A tyrosine on a short strand is the landmark of this site, with a phenylalanine beside it and arginine-rich helices nearby. It belongs to our target, a type I restriction modification DNA specificity domain-containing protein from Actinomycetes, of which this sequence may be a single domain.

Target: MFIPDVFDTMAASKSWYDRVHLVQGPGRNLYLSQTQAANSIADVVADQTGQKERGNCITVTLKTQATFYQPAPFYTAQNFLIFRHKRLDEASGLFLVTTMRRALQKFSWGYGVSMARLRATRIMVPVTTDADGETVVDWAGMAQYGRALRVRAERRLEPVLEVA

The starting design is a 63-residue minibinder with three helices: MTKEERFKKIMKKIKKILKKLAKKASSSLVKAALANALIQHVVNSFDEDDSDDFIDDFFRRLR

Co-folded model of the target and the binder:
């Protein structure tokens, strides 16, 4: 399915700051950057004066295509896209970032993501039939696959966490 | 370098970053998000490891 047909909303971040201007203090919010490391999380910061982004969404960085599920409230650097859906949670989000990352491999630092390019991008998702006979995204299926990915990830980490 | 050694080195680096950020966290939601970040990074490594076909097998079943 095309990415816009999977989500309720796709929008640029309205809560962006240059990192140098961030107010430090009680770490109630994430600060996200173009980094592929640590879920795009570059800092943990206090409330800023402007509106924050609500958690429970997927973020995509336009220049680096870093694709992550964000469970907590956040602010961003410039050039972030935010994807939301009422059925999105940690489990379905873990699946969705995986399939989105595969579809976004065609982009690079020299040919970046844009809203227009995303609207023309297809991702692989499980589908089902609703009461009207229409093909729709299988959100329960995505959550099931996301839970399987999480179990596999936890088992992979088990030796690393116990030894360290 | 073996794939296991590379994985451990990357996870150690990510854990160090997340541990530093966790010192600044003042809410359980942010702390949980930092823990979630580690899980997501492990899942991302599955996509880069061609010897693990779990992800490819999953996509094959969607057809």
């Amino acid at each position: 399915m095309f990415i816009p047909d999977v989500f309720d909303t796709m929008a640029a971040s309205k809560s962006w700051y240059d990192r140098v201007h961030l107010v430090q203090g009680p770490g109630r919010n994430l600060y996200l950057s173009q980094t592929q490391a640590a879920n795009s999380i570059a800092d943990v910061v206090a409330d800023q004066t402007g509106q924050k982004e609500r958690g429970n969404c997927i973020t995509v960085t336009l220049k680096t295509q870093a694709t992550f599920y964000q469970p907590a409230p956040f602010y961003t650097a410039q050039n972030f896209l935010i994807f939301r859906h009422k059925r999105l949670d940690e489990a379905s989000g873990l699946f969705l970032v995986t399939t989105m990352r595969r579809a976004l491999q065609k982009f690079s630092w020299g040919y970046g993501v844009s809203m227009a390019r995303l609207r023309a991008t297809r991702i692989m998702v499980p589908v089902t039939t609703d009461a009207d006979g229409e093909t729709v995204v299988d959100w329960a299926g995505m959550a099931q696959y996301g839970r399987a990915l999480r179990v596999r990830a936890e088992r992979r980490l088990e030796p690393v966490l116990e030894v360290a | 370098m073996t794939k296991e050694e590379r994985f451990k080195k990357i996870m150690k680096k990510i854990k160090k970053i997340l541990k530093k950020l966790a010192k600044k966290a003042s809410s359980s939601l942010v702390k949980a998000a930092l823990a979630n970040a580690l899980i997501q990074h492990v899942v991302n490594s599955f996509d880069e490891d061609d010897s693990d076909d779990f992800i490819d097998d999953f996509f094959r079943r969607l057809r």

All structures and binding effects here are computed; none is measured. At each step, a script makes replacements in the best binder so far, called the incumbent, and the result is compared with it.

## Step 1: Two glutamates

What happens with Met11Glu and Ile55Glu?

Prediction: The effect is positive, and this becomes the incumbent. Met11 in helix 1 rests against target Leu157, which glutamate only grazes. Ile55 in helix 3 meets target Thr98, Arg102 and Leu149, while Glu55 finds no stable partner. Lost packing cannot explain a gain, though extra negative charge may suit this arginine-rich surface.

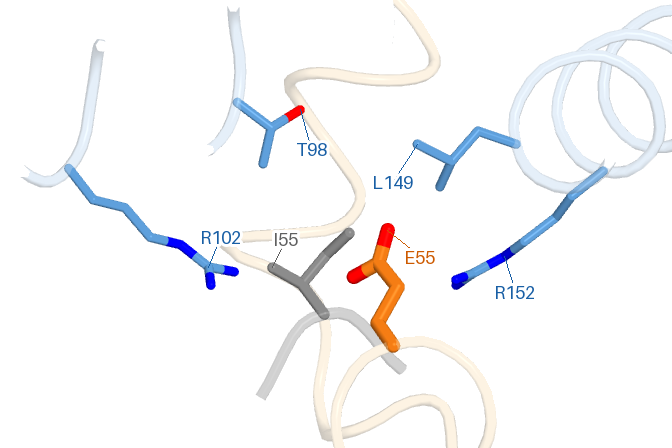
Ile55Glu beside target Thr98, Arg102, Leu149 and Arg152, with the old side chain gray, the new one orange and target residues blue. Only one of the repeated predictions is pictured each time, with dashes for its possible hydrogen bonds; the text goes by what most predictions agree on, which may be fewer bonds.

## Step 2: Shifting bulk

How do Leu34Thr, Phe46Trp and Leu62Ala fare?

Prediction: Strongly negative, with no reliable pose. In the incumbent, helix 2 sets Leu34 against target Ile41 and Phe46 against the target helix bearing Arg152 and Ala153. Near the binder's tail, Leu62 covers target Met124 through Pro126. Shrinking the leucines could cost packing, or tryptophan could be too large.

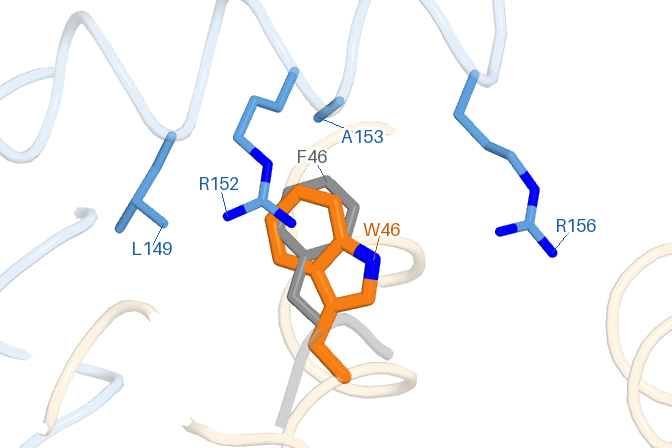
Phe46Trp with target Leu149, Arg152, Ala153 and Arg156.

## Step 3: Two tryptophans

What about Lys19Trp with Val30Trp?

Prediction: The effect is strongly negative, and no dependable pose emerges. Lys19 in helix 1 has no lasting target contact, but Val30 in helix 2 nestles against target Arg28, Asn29 and Val44. Crowding there is a plausible cause.

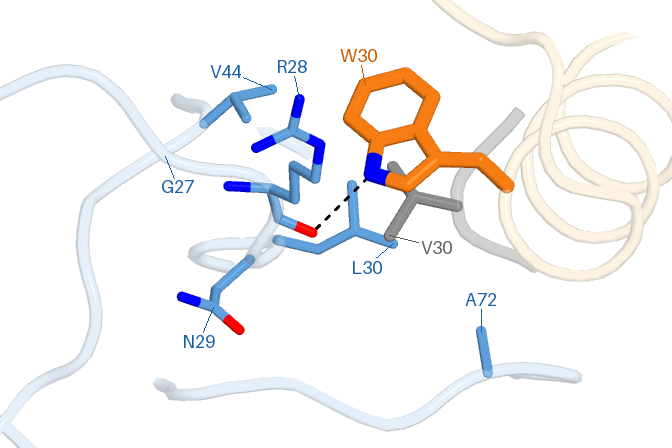
Val30Trp with target Gly27 through Leu30, Val44 and Ala72.

## Step 4: The first loop and helix 3

What follows from Ser26Pro and Phe54Arg?

Prediction: A large negative effect. The binder's Ser26 hydrogen-bonds to the backbone of target Gly27. Proline, lacking both a hydroxyl and a backbone NH, instead leans on target Arg28. Meanwhile, Arg54 gives up the phenylalanine's packing against target Tyr145 and Leu149.

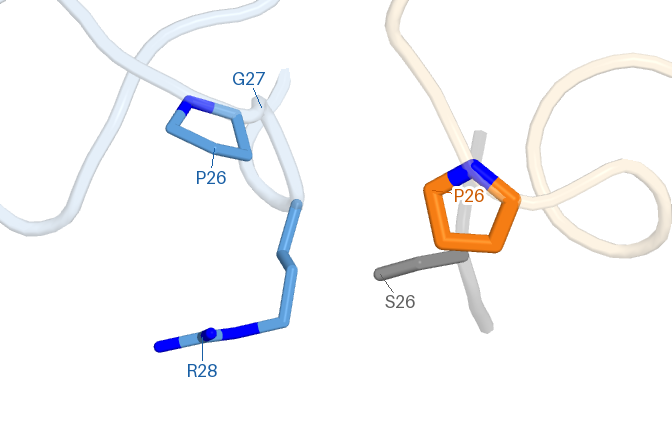
Ser26Pro with target Pro26, Gly27 and Arg28.

## Step 5: Rings and a charge reversal

How does the binder take Lys8Glu, Asn36Phe and Phe54Tyr?

Prediction: The effect is positive, so all three carry forward. In helix 2, Asn36 touches target Pro71 and hydrogen-bonds to Glu90. Phenylalanine trades that bond for a broader fit across target Tyr69, Pro71, Glu90 and Leu94. This is the likeliest benefit, although it is not isolated: position 8 has no steady partner either way, and Tyr54 loses the old ring's contacts in this model.

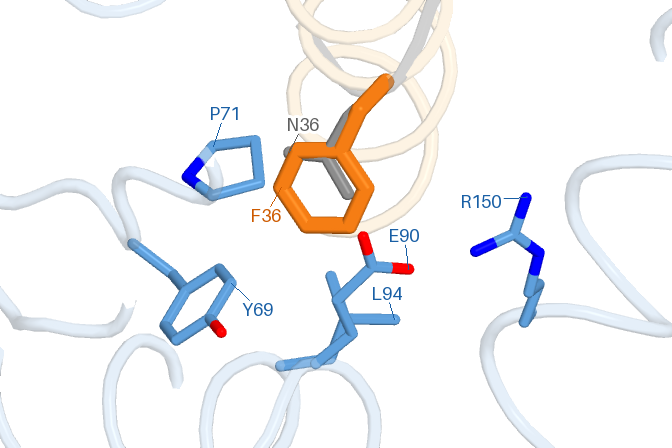
Asn36Phe with target Tyr69, Pro71, Glu90 and Leu94.

## Step 6: Three conservative replacements

Do Leu21Val, Asn44Gln and Phe46Leu make a difference?

Prediction: Their effect is strongly negative. Shortening Leu21 in helix 1 exchanges target Ile41 and Asp43 for Val44. Gln44 stays against target Arg101, while Leu46 keeps target Arg152 but swaps Ala153 for Arg156. Shape may matter here even when the chemistry is similar.

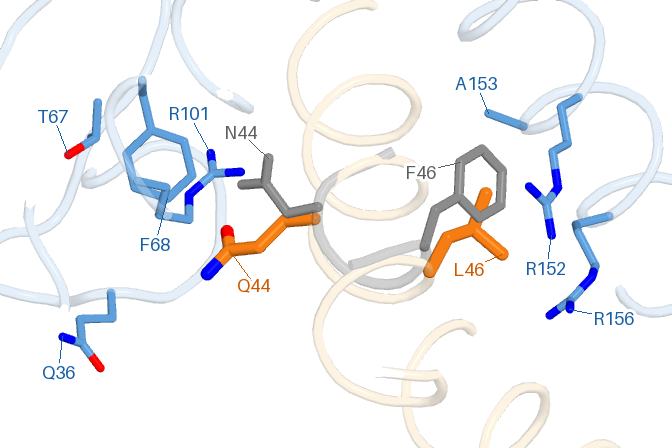
Phe46Leu and Asn44Gln with target Phe68, Arg101, Arg152, Ala153 and Arg156.

## Step 7: Removing two charges

What comes of Glu55Tyr and Arg63Met?

Prediction: The effect is negative. In the current incumbent, Glu55 forms a salt bridge with target Arg102, and the terminal Arg63 makes backbone hydrogen bonds to target Met1 and Val125 while touching Val127. Neither new residue holds a contact, suggesting that this end of the binder loses its grip.

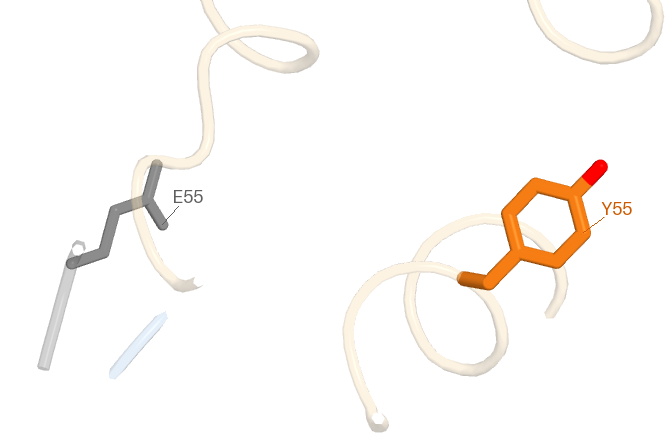
Glu55Tyr, with the old binder laid onto the new pose and no target residue near enough to draw.

## Step 8: Both ends of helix 2

How do Leu29Glu and Phe46Met compare?

Prediction: Positive, giving a new incumbent. Glu29 lies against target Ala72 and Pro73, just as leucine does. Met46 keeps target Arg152 and Ala153 and adds Arg156. A flexible, unbranched chain may follow these side chains better than the ring or the leucine tried earlier, though Glu29 could share the credit.

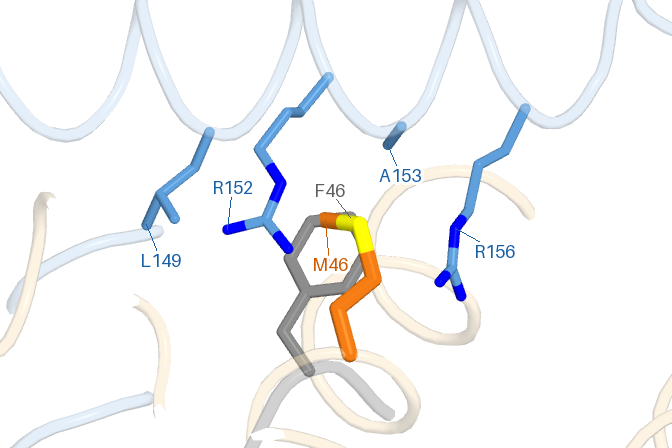
Phe46Met with target Leu149, Arg152, Ala153 and Arg156.

## Step 9: Polar side chains

What do Ile14Glu, Ala25Ser and Asp57Glu bring?

Prediction: A negative effect. Position 14 in helix 1 trades nonpolar contact with target Ala37 for a hydrogen bond to the Ala38 backbone, which may not repay the cost of shedding water. Loop position 25 still only brushes the target, and position 57 in helix 3 remains unengaged.

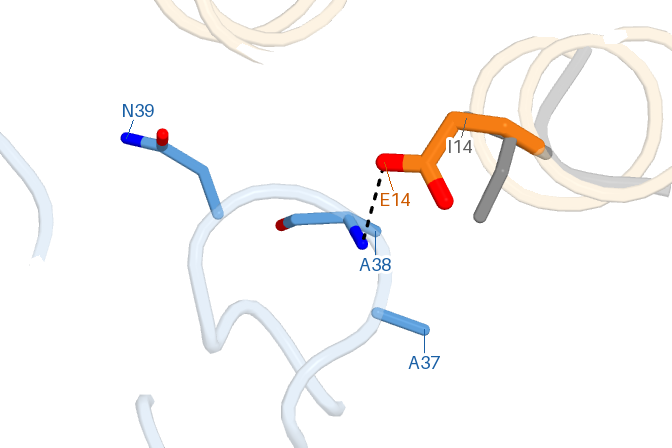
Ile14Glu with target Ala37, Ala38 and Asn39.

## Step 10: Moving a lysine

What if the replacements are Lys15Tyr, Ala25Lys and Asn44Leu?

Prediction: The effect is strongly negative. Leu44 extends the asparagine's contact with target Arg101 to Phe68 and Thr98. However, Tyr15 loses the lysine's contact with target Val160, and Lys25 takes up a backbone bond to target Gly27 while the binder's Lys24 loses its own. A rearranged loop may outweigh the added packing.

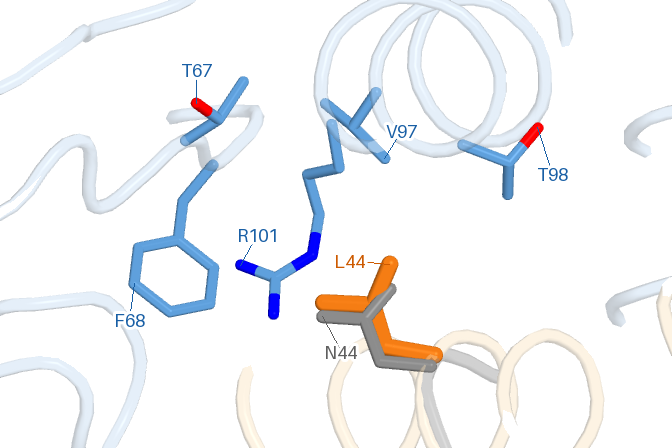
Asn44Leu with target Phe68, Thr98 and Arg101.

## Step 11: Around the tail

Where do Asp57Glu, Arg61Ile and Leu62Phe lead?

Prediction: The effect is neutral, and the incumbent stays. Positions 57 and 61 have no stable partners before or after. Phe62 gives up the leucine's packing on target Met124 through Pro126, so that contact appears dispensable here.

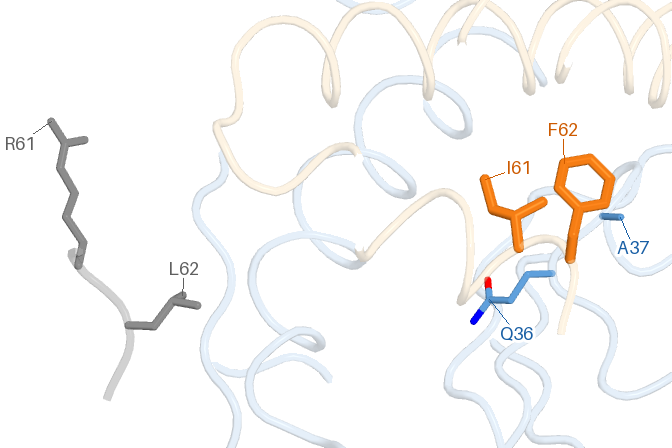
Leu62Phe and Arg61Ile with target Gln36 and Ala37, the old binder laid onto the new pose.

## Step 12: Helices 2 and 3

How do Val30Ser, Ala33Glu and Tyr54Leu turn out?

Prediction: Strongly negative. Ser30 hydrogen-bonds to the target Gly27 backbone but abandons valine's packing on target Arg28, Asn29 and Val44. Glu33 brings a charge to target Leu30 and Pro71, where alanine fits, and reaches Ala72. Leu54 keeps the tyrosine's current contact with target Tyr145 and adds Leu149. Together with step 3, this suggests that position 30 suits a compact hydrophobe.

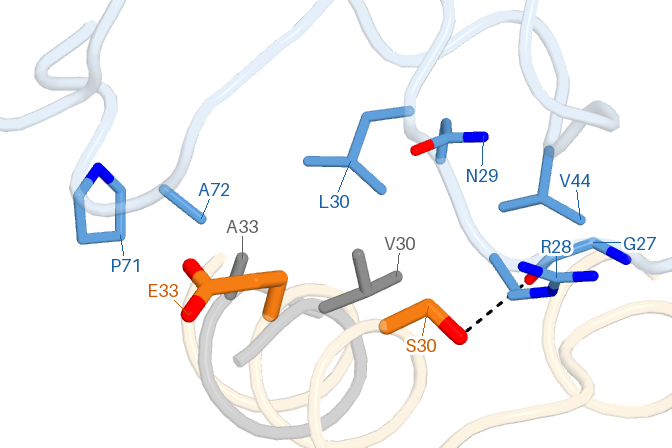
Ala33Glu and Val30Ser with target Gly27 through Leu30, Val44, Pro71 and Ala72.

## Step 13: A lysine and a glutamine

What is the effect of Lys24Asn and Gln40Leu?

Prediction: It is strongly negative. Lys24, ending helix 1, pairs with target Asp43 and hydrogen-bonds to Gln24. The shorter, uncharged asparagine loses both links, though it bonds to the target's Gly25 backbone. Gln40 in helix 2 bonds to the target Tyr69 backbone amid Phe68, Leu94 and Val97, and leucine retains only Leu94. Either polar anchor could matter.

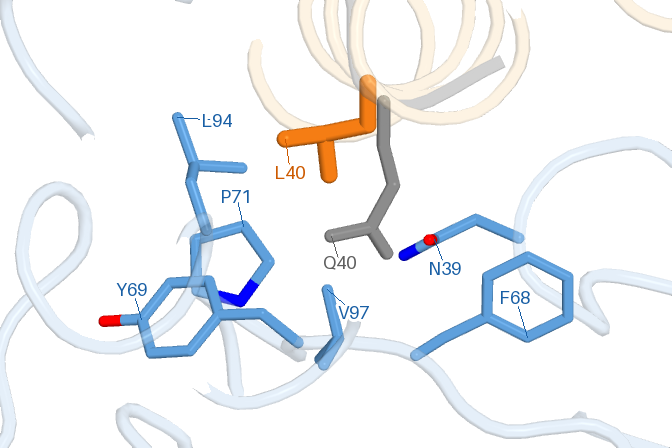
Gln40Leu with target Phe68, Tyr69, Leu94 and Val97.

## Step 14: Along helix 1

How does Lys12Arg with Lys15Leu perform?

Prediction: The effect is large and negative. Position 12, previously unengaged, now skims target Val160 and Val163, while position 15 moves from target Val160 to Leu161. The binder's Ile14 also leaves target Ala37. Helix 1 may be shifting, but these contacts do not explain so large a drop.

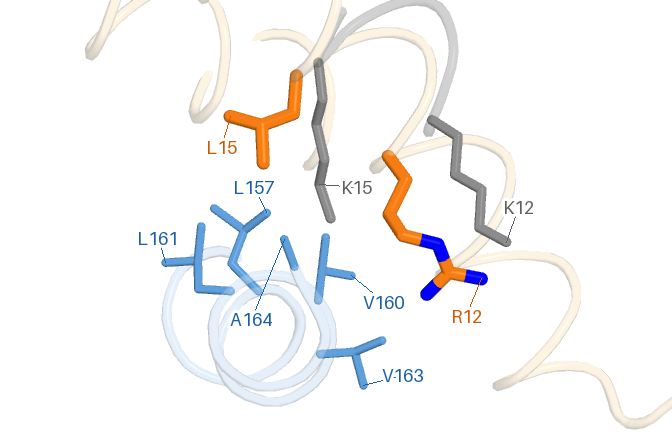
Lys15Leu and Lys12Arg with target Val160, Leu161 and Val163.

## Step 15: Charged to nonpolar

What happens with Lys19Met and Glu55Phe?

Prediction: A strongly negative effect. Position 19 stays unengaged. Phe55 packs widely against target Phe95, Thr98, Thr99, Arg102 and Tyr145, but forfeits glutamate's salt bridge to Arg102. Isoleucine, tyrosine and phenylalanine at this position all appear in designs that trail their glutamate counterparts, suggesting that charge matters more than contact area.

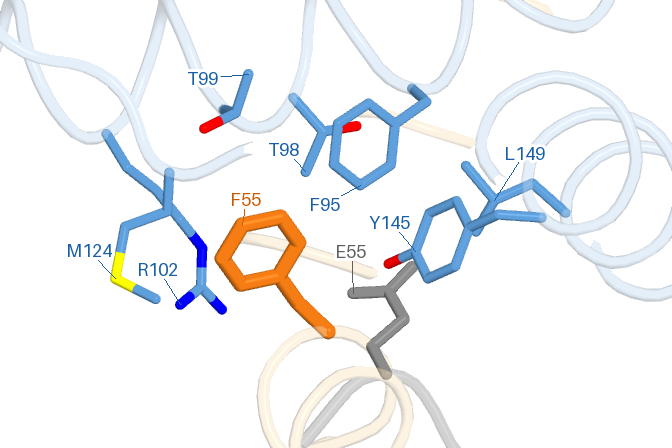
Glu55Phe with target Phe95, Thr98, Thr99, Arg102 and Tyr145.

## Step 16: Helix 2 and the next loop

What do Leu34Arg, Phe36Met and Asp52Val do?

Prediction: Their effect is strongly negative. Arg34 loses the leucine's contact with target Ile41, and Met36 keeps the ring's other partners but misses target Leu94. Loop position 52 has no steady partner either way. Thinner hydrophobic packing along helix 2 is a reasonable explanation.

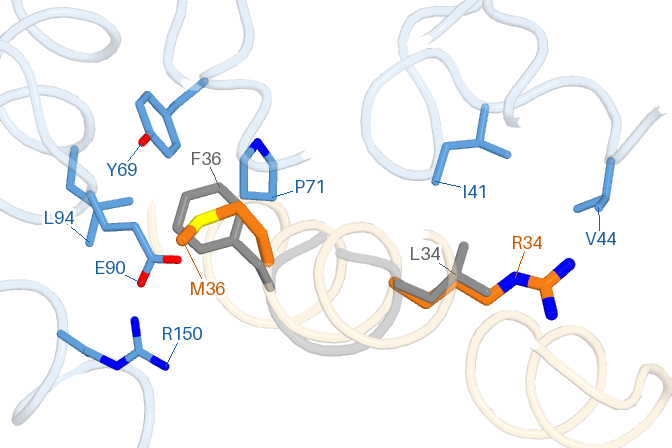
Phe36Met and Leu34Arg with target Ile41, Tyr69, Pro71, Glu90 and Leu94.

## Step 17: Relocating a ring

How do Phe58Val and Leu62Phe fare together?

Prediction: The effect is neutral, so neither is kept. Val58 in helix 3 retains target Tyr145 but loses Phe95 and Pro126. Phe62 touches target Pro126 without the leucine's reach to Met124 and Val125. This edge seems to tolerate lighter packing.

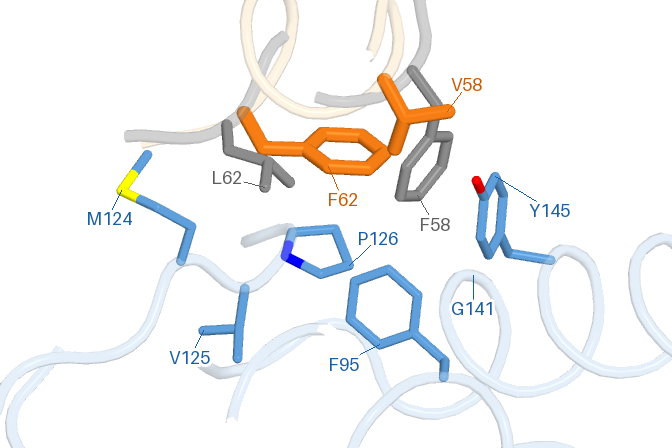
Leu62Phe and Phe58Val with target Phe95, Met124 through Pro126, and Tyr145.

## Step 18: Two basic residues

What follows from Lys15Trp and Arg63Asp?

Prediction: Strongly negative. Trp15 leaves target Val160 and only grazes Ala164, while Asp63 leaves target Val127 and brushes Thr35. Every replacement at either position accompanies a setback, though always alongside other changes, so the blame remains uncertain.

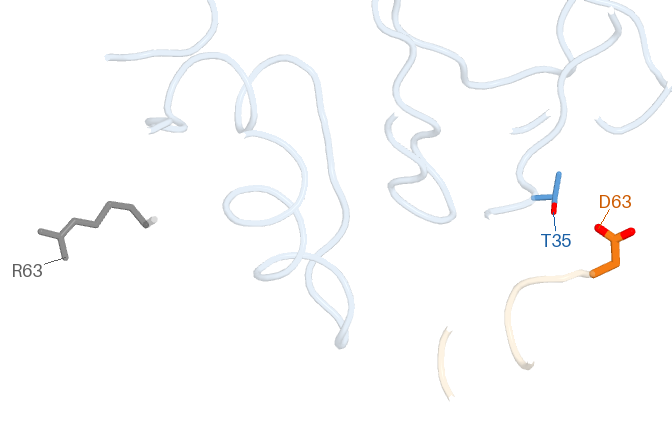
Arg63Asp with target Thr35, the old binder laid onto the new pose.

## Step 19: Two methionines

What about Phe58Met and Leu62Met?

Prediction: The effect is neutral, and the incumbent stands. Met58 keeps target Phe95 and Tyr145 but loses Pro126. Met62 preserves the leucine's contacts with target Met124 through Pro126 and adds Phe95. The flexible chains seem to cover much the same nonpolar patch.

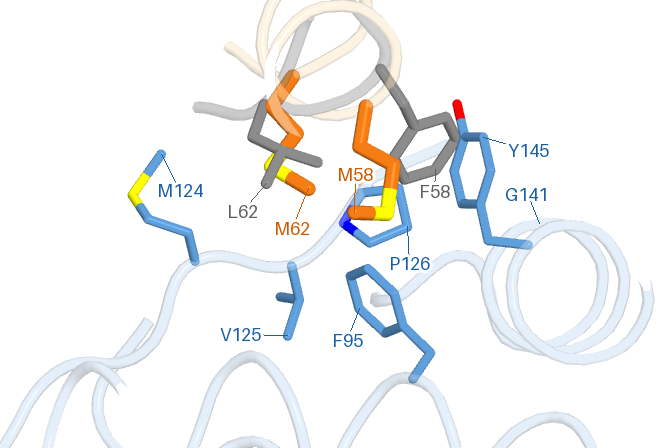
Leu62Met and Phe58Met with target Phe95, Met124 through Pro126, and Tyr145.

## What this target wants

The best design comes from step 8 and carries Lys8Glu, Met11Glu, Leu29Glu, Asn36Phe, Phe46Met, Phe54Tyr and Ile55Glu. It is predicted to be far better than the start, with a confidently modelled interface.

Its sequence: MTKEERFEKIEKKIKKILKKLAKKASSSEVKAALAFALIQHVVNSMDEDDSDDYEDDFFRRLR

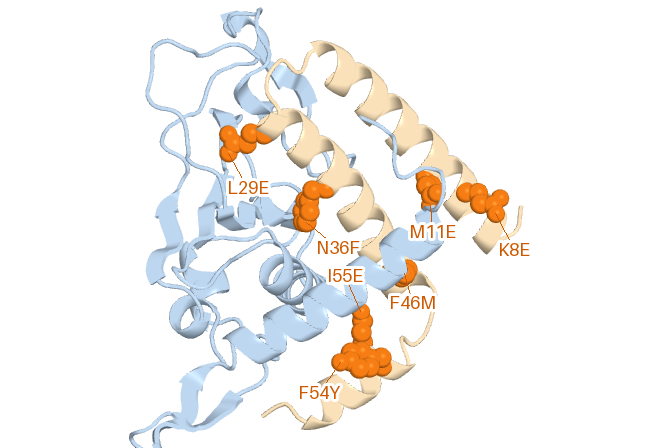
The whole final complex, with the target pale blue, the binder pale orange and side chains that differ from the start as orange spheres.

Because the replacements come in groups, preferences at single positions are inferences. Along helix 2, the predictions favor a compact valine at 30, leucine at 34 against target Ile41, phenylalanine at 36 between target Tyr69 and Leu94, and flexible methionine at 46 beside target Arg152 and Arg156.

They also favor well-placed polar groups: the binder's Lys24 for target Asp43, Ser26 and Gln40 for the target backbone, and Glu55 for target Arg102. In helix 1, they favor keeping Ile14, Lys15 and Leu21, whereas positions 58 and 62 near the tail accept several hydrophobic side chains.

The models argue against tryptophan or serine at 30, proline at 26, polar residues at 34 and aromatic rings at 55. Above all, they discourage trading a matched charge or hydrogen bond for extra bulk.